Researcher: A binder has to offer a protein surface something in exchange for the water it displaces, which is awkward where greasy, polar and charged groups lie side by side. Our site is such a mixture, on a lipid/polyisoprenoid-binding YceI-like domain-containing protein from Alphaproteobacteria.

The target sequence is: MKFRYLLAALPLAAAPLLAAAPATAADWAVDTAKSRLGFSGVQTGAPFQGGFGKWSAEIAFDPAHPEAGHAQVTIDLASARSGDPQRDGALPQTDWFNVKQFPEARFEATGFVAKGGNAYEAPGKLTIRGIAKDVVLPFTLEITGDKAEAKGHLNLVRTGFGVGQGVWATGEWVALDVGVDVDLVATKSGS

The starting minibinder, of 64 residues, is: MSEEEEEFYARSFEIIEDIAEAARGMSKEERRKAANEVIAKWEKKGVKVDDKMYDFIFGFLGLI

Modelled complex:
Amino acid sequence: MKFRYLLAALPLAAAPLLAAAPATAADWAVDTAKSRLGFSGVQTGAPFQGGFGKWSAEIAFDPAHPEAGHAQVTIDLASARSGDPQRDGALPQTDWFNVKQFPEARFEATGFVAKGGNAYEAPGKLTIRGIAKDVVLPFTLEITGDKAEAKGHLNLVRTGFGVGQGVWATGEWVALDVGVDVDLVATKSGS
Amino acid sequence: MSEEEEEFYARSFEIIEDIAEAARGMSKEERRKAANEVIAKWEKKGVKVDDKMYDFIFGFLGLI
């Protein structure tokens, strides 16, 4: 059995202010210009879609050892755009994302699960509006040479994160079920 | 976002929330009537609801 290791292949990212973990280094460079982090819902019976214009991801992933993988995604909630000025004006407000108090959403995953073929799951913790919940992001992964594309979808109930307070919590005006879509393009870091 | 845009959104969403509360469970036609009644109450108290804010409120609530 031949043994080949590229030590630069498994970096983990670390937050210097709060870092207490072993060495963390990302081994994939995410191309946010070619990637999309989207959302969808229904407002007054009409479906809508949007995306986040500013976000980052630190990803360490080896298909041979998915259980050793890590991801940290940080999303600037004020960057949410759906192309509708009324909706886009509401999203940062106190009853919705409340970006003055909670400027970022965060997804943190450790230990990816291979599901067969190119299918995986990323169990992790999603924090929106200061409320953290365990979620599982299913995704497919296509790797061609040093390039990867991951596509995933997650259904959420927005009120579980406090998104849409008061009169908005009943589902009468805005549906409680929302979608998150991921289309992430990355290049392997280093050689 | 500018301070003027923040004030526009904050005022508009105060009115929108009043309308959504008053119009709970109503048909679309009834919601339009409730919206106009709520706006009239705000105007009586000295708030100016110009065409831009009116369009914003009705657009958000799906009442155009």

Modeller: All structures and effects on binding here are computed estimates, with no experimental test behind them. Each mutant is compared with the template, meaning the best design so far.

Researcher: The first mutant combines R24K and G59R. In a binder loop, Arg24 grazes the target's Val167, Thr170 and Glu172, while Gly59 in helix 3 scarcely reaches target Gln86. What happens?

Modeller: It is superior by the score and becomes the template. Lys24 stays peripheral, but Arg59 lies against the target's Gln86. Supplying a side chain where glycine has none is the likelier benefit, though this pair cannot establish that.

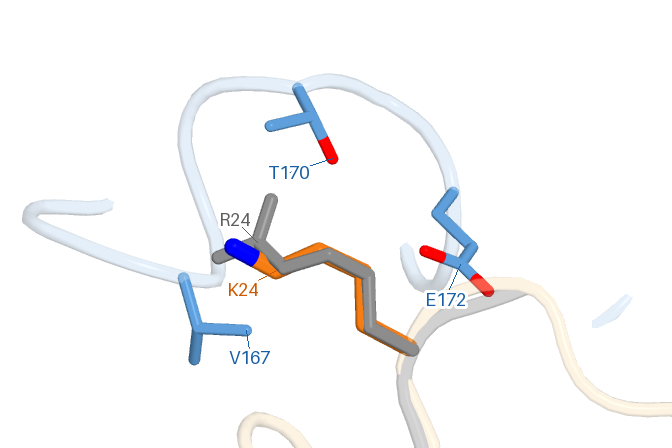
R24K near target Val167, Thr170 and Glu172, with the old side chain gray, the new one orange and target residues blue. Dashes in these pictures mark polar contacts in a single prediction; the discussion ignores those that don't recur across predictions.

Researcher: What about F13M? Phe13, in helix 1, rests on the target's Gly89, Ala90 and Gln93.

Modeller: By the score it is far inferior. Met13 keeps target Ala90 and reaches Trp168, but leaves Gly89 and Gln93. A flexible chain probably covers this patch less well than a flat ring.

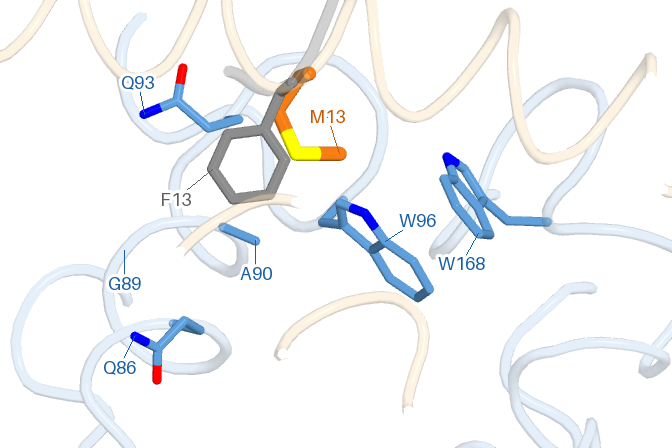
F13M with target Gly89, Ala90, Gln93 and Trp168.

Researcher: And E21V with G62T? The binder's Glu21, in helix 1, brushes target Val167, and its loop residue Gly62 brushes target Thr44.

Modeller: That mutant is far inferior by the score. Val21 packs against the target's Val167 and Thr62 hydrogen-bonds to its Thr44, so the contacts do not explain the loss. Both new residues branch near the backbone and may strain it.

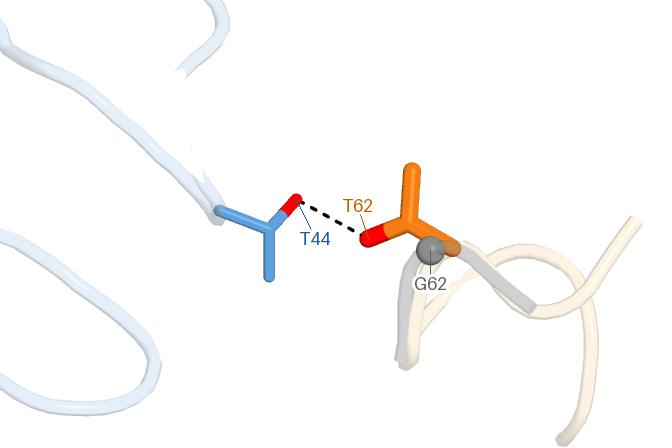
G62T beside target Thr44.

Researcher: Take Y9T with F60M. Tyr9 in helix 1 touches target Gly89. Phe60 in helix 3 sits against target Gln86, Ala90 and Trp168, with a backbone hydrogen bond to Gln43.

Modeller: The pair is inferior by the score. Thr9 hardly reaches the target, and Met60 retains target Gln43 and Gln86 but loses Ala90 and Trp168. Binder Glu21 settles onto target Val167, apparently too little to offset the missing rings.

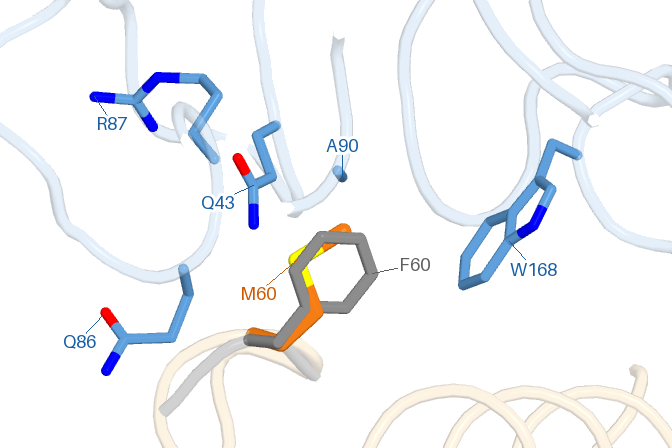
F60M among target Gln43, Gln86, Ala90 and Trp168.

Researcher: How do R31W and F56L fare together? Arg31 in helix 2 forms a salt bridge with target Glu172 and lies on Trp173. Phe56 in helix 3 contacts target Gln86.

Modeller: They are far inferior by the score. Trp31 meets target Thr44 and Trp173, and Leu56 keeps the Gln86 contact, but the salt bridge disappears, and binder Phe13 and Phe60 lose some packing. The lost charge may matter, although either replacement could be responsible.

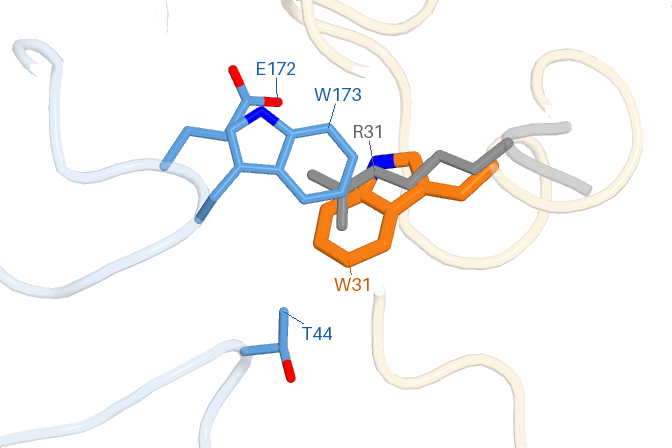
R31W with target Thr44, Glu172 and Trp173.

Researcher: In helix 1, Glu17 touches the target's Trp168 and sits near its Asp95. What does E17K do?

Modeller: It gives a mutant superior by the score, and Lys17 joins the template. The lysine forms a salt bridge with target Asp95, so a repulsion between two acids presumably becomes an attraction. Binder Glu21 also gains packing against target Val167.

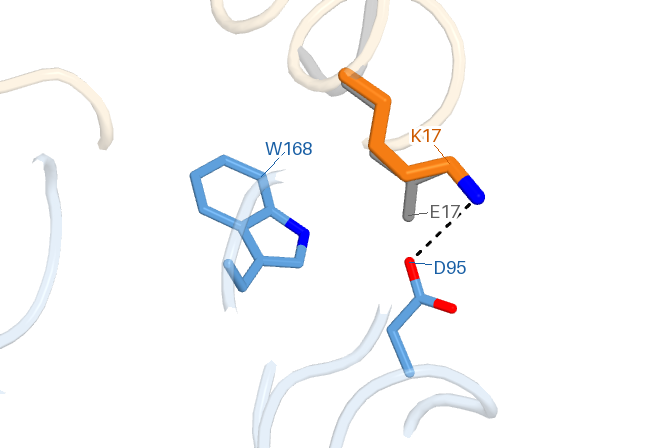
E17K near target Asp95 and Trp168.

Researcher: Consider E21D with A23R, both in helix 1. Glu21 now leans on target Val167, and Ala23 on target Trp173.

Modeller: This one is far inferior by the score. Asp21 keeps its contact, whereas Arg23 finds no stable partner on the target. The space beside the tryptophan may suit a small side chain, but aspartate is also a poorer helix former than glutamate.

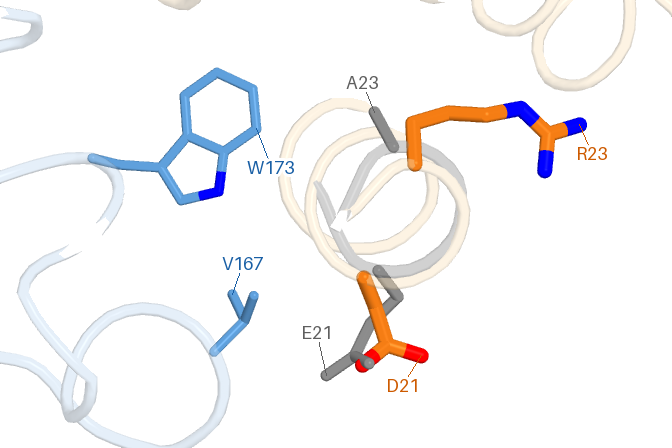
A23R and E21D with target Val167 and Trp173.

Researcher: What of R31K alone, at the arginine that engages target Glu172 and Trp173?

Modeller: The score is essentially unchanged, and the template keeps Arg31. Lysine preserves both the salt bridge and the packing, suggesting that either long, positive side chain serves.

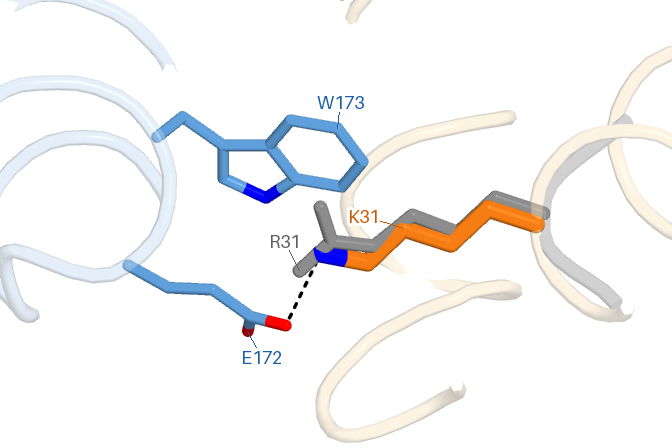
R31K beside target Glu172 and Trp173.

Researcher: Then F56M with F60L? Both binder rings touch target Gln86, and Phe60 also contacts target Gln43, Ala90 and Trp168.

Modeller: The result is far inferior by the score. Both new side chains meet target Gln86, and the backbone bond to Gln43 survives. However, Leu60 misses target Ala90 and Trp168, and binder Arg59 slips off Gln86. As with Met60, reduced coverage is a plausible cause.

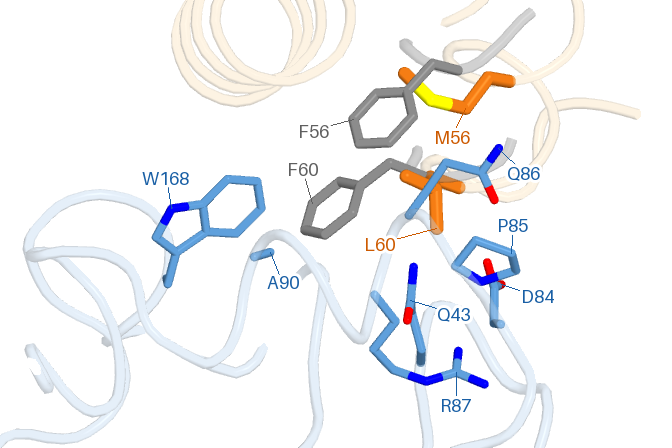
F60L and F56M with target Gln43, Gln86, Ala90 and Trp168.

Researcher: How about K17A with F56L? Lys17 pairs with target Asp95, and Phe56 rests against target Gln86.

Modeller: By the score, far inferior. Leu56 holds its contact, but Ala17 only skims target Val167 and Trp168, and binder Glu21 loses its packing. Removing the salt bridge probably hurts, though Leu56 has now appeared in two poor mutants and may share the blame.

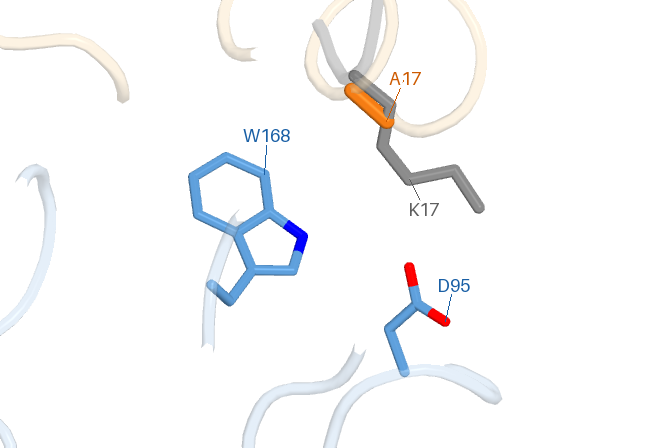
K17A near target Asp95 and Trp168.

Researcher: K24R restores the original loop residue where Lys24 just grazes target Glu172. Does it matter?

Modeller: The mutant is about level by the score, so Lys24 stays. Arg24 makes only glancing contact with target Val167 and Glu172. That points to G59R as the source of the first gain.

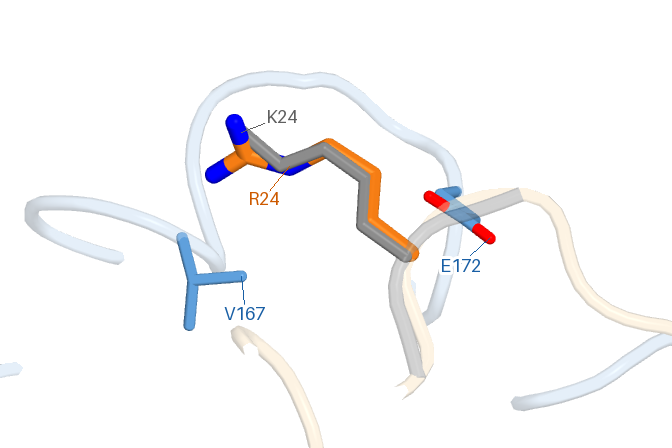
K24R with target Val167 and Glu172.

Researcher: What comes of E21F with F56S? Glu21 lies against target Val167, and Phe56 against target Gln86.

Modeller: It roughly ties on the score, leaving the template as it is. Phe21 keeps the Val167 contact, Ser56 hydrogen-bonds to target Gln86, and binder Tyr9 gains packing with target Pro85 and Gln86, plus a backbone hydrogen bond to the latter. Binder Phe13, Arg59 and Phe60 each give up some packing, so gains and losses may cancel.

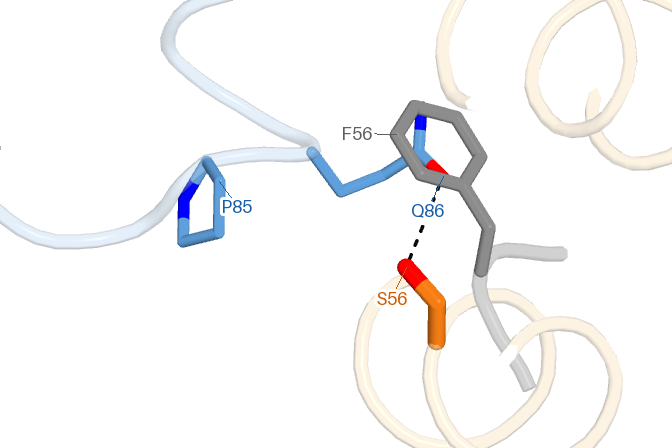
F56S beside target Pro85 and Gln86.

Researcher: And F13D, at the ring covering target Gly89, Ala90 and Gln93?

Modeller: It is inferior by the score. Asp13 loses that packing and puts a negative charge near the target's Asp95, both likely costs. The contacts do not explain why methionine fares worse still.

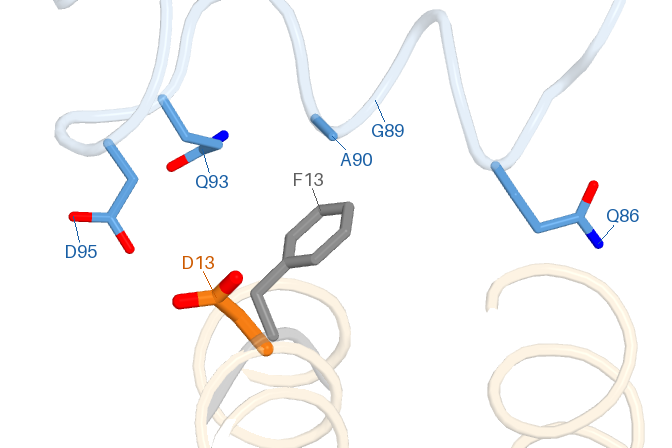
F13D with target Gly89, Ala90, Gln93 and Asp95.

Researcher: Suppose F13Q replaces that same ring, while R59N replaces the arginine lying on target Gln86.

Modeller: That combination is far inferior by the score. Gln13 holds only target Ala90, and Asn59 scarcely reaches target Gln86. Packing thins at both positions, and either could account for the drop.

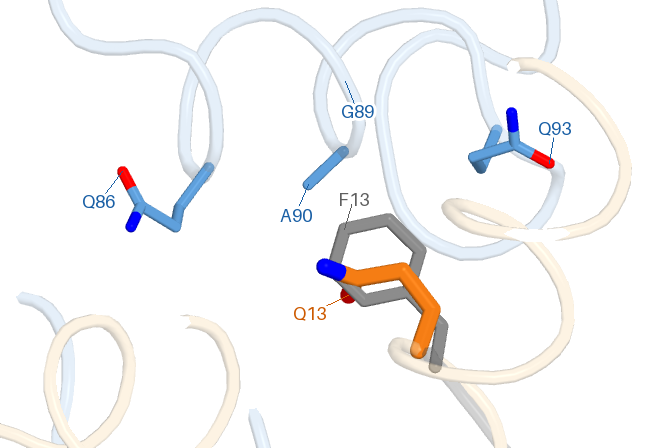
F13Q among target Gln86, Gly89, Ala90 and Gln93.

Researcher: What about F13D with F56N? Again, Phe13 covers target Gly89, Ala90 and Gln93, and Phe56 touches target Gln86.

Modeller: This mutant is superior by the score, and both replacements enter the template. Asn56 hydrogen-bonds to target Gln86, while Asp13 only brushes target Gln86 and Ala90 and is no longer close to Asp95. Binder Tyr9 gains the same contacts as with Ser56, although Arg59 loses its packing on target Gln86, and Phe60 leaves target Ala90 and Trp168.

Since F13D alone is inferior, Asn56 makes the difference in this background, perhaps by letting the binder reseat around the glutamine, whose amide can both donate and accept hydrogen bonds. Whether Asn56 needs Asp13 is unknown.

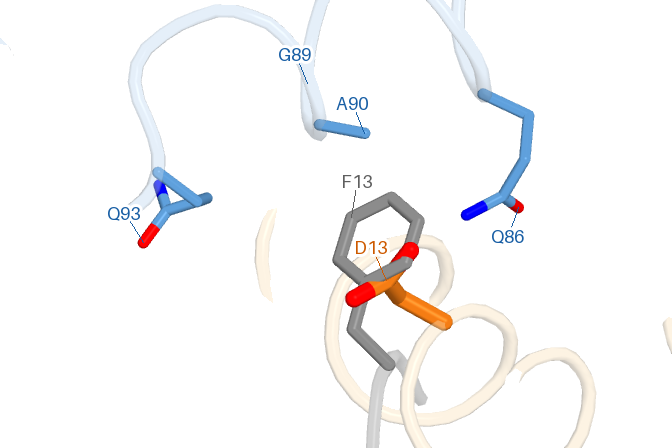
F13D with target Gln86, Gly89, Ala90 and Gln93.

Researcher: How does K24R behave in this template, where Lys24 still skims target Glu172?

Modeller: The score hardly moves, and Lys24 is retained. Arg24 brushes target Gly166, Val167, Thr170 and Glu172, apparently too lightly to matter.

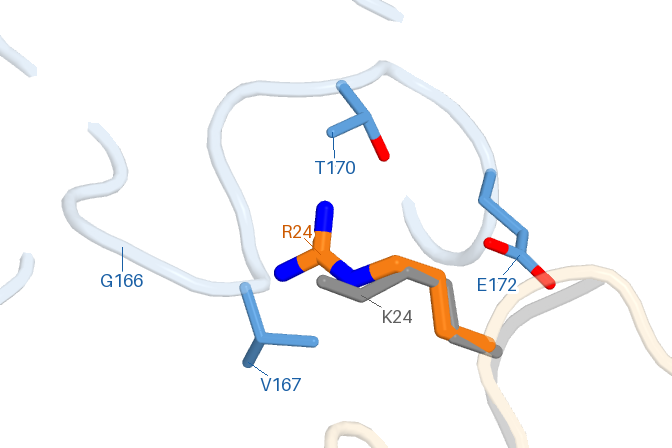
K24R near target Gly166, Val167, Thr170 and Glu172.

Researcher: And L61M? Leu61 in helix 3 sits against target Trp173.

Modeller: The two are comparable by the score, so Leu61 remains. Met61 meets the same ring, which suggests that either nonpolar chain fits.

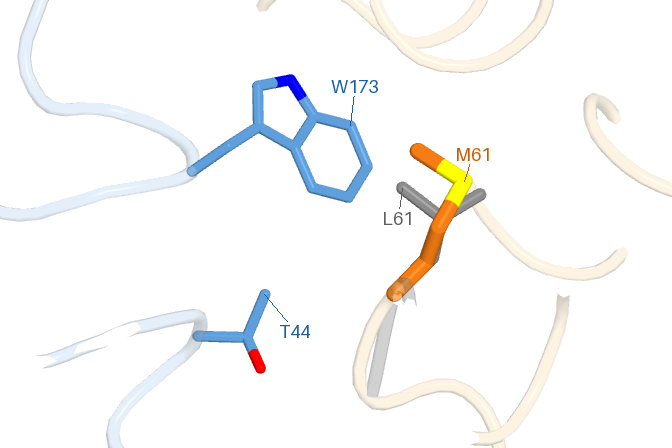
L61M with target Thr44 and Trp173.

Researcher: Which design is best overall, and what does this target want?

Modeller: The best carries F13D, E17K, R24K, F56N and G59R. It is far superior to the start by the score, and its interface is predicted with confidence.

Its sequence is: MSEEEEEFYARSDEIIKDIAEAAKGMSKEERRKAANEVIAKWEKKGVKVDDKMYDNIFRFLGLI

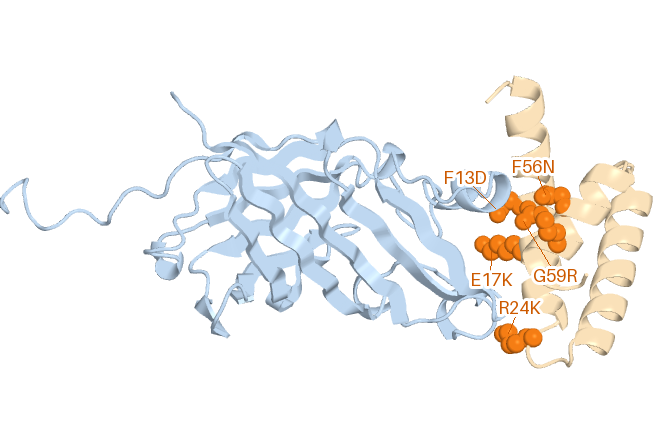
The whole final complex, with the target pale blue, the binder pale orange and side chains that differ from the start as orange spheres.

Modeller: The predictions favor positive binder side chains facing the target's acids: Lys17 at Asp95, arginine or lysine at position 31 for Glu172, and Arg59, which pairs with Asp84 in the final model.

They also favor nonpolar cover for the target's Val167, Trp168 and Trp173, supplied by binder Ile16, Ala20, Ala23 and leucine or methionine at 61. The case for Ile16 and Ala20 rests on contacts alone, as does that for binder Gly25 and its backbone hydrogen bond with target Glu172. Around target Gln86, the preferred arrangement is a hydrogen bond from binder Asn56, with Tyr9 and Phe60 packed alongside. Binder position 24 accepts lysine or arginine.

The replacements to avoid appear to be those that remove the positive charge at binder position 17 or 31, put bulk at 23, or take away the ring at 9 or 60, along with the Val21 and Thr62 combination, though that evidence comes from paired changes. Phe13 is given up profitably only alongside Asn56, so a replacement that lowers predicted binding alone can still belong in a better combination.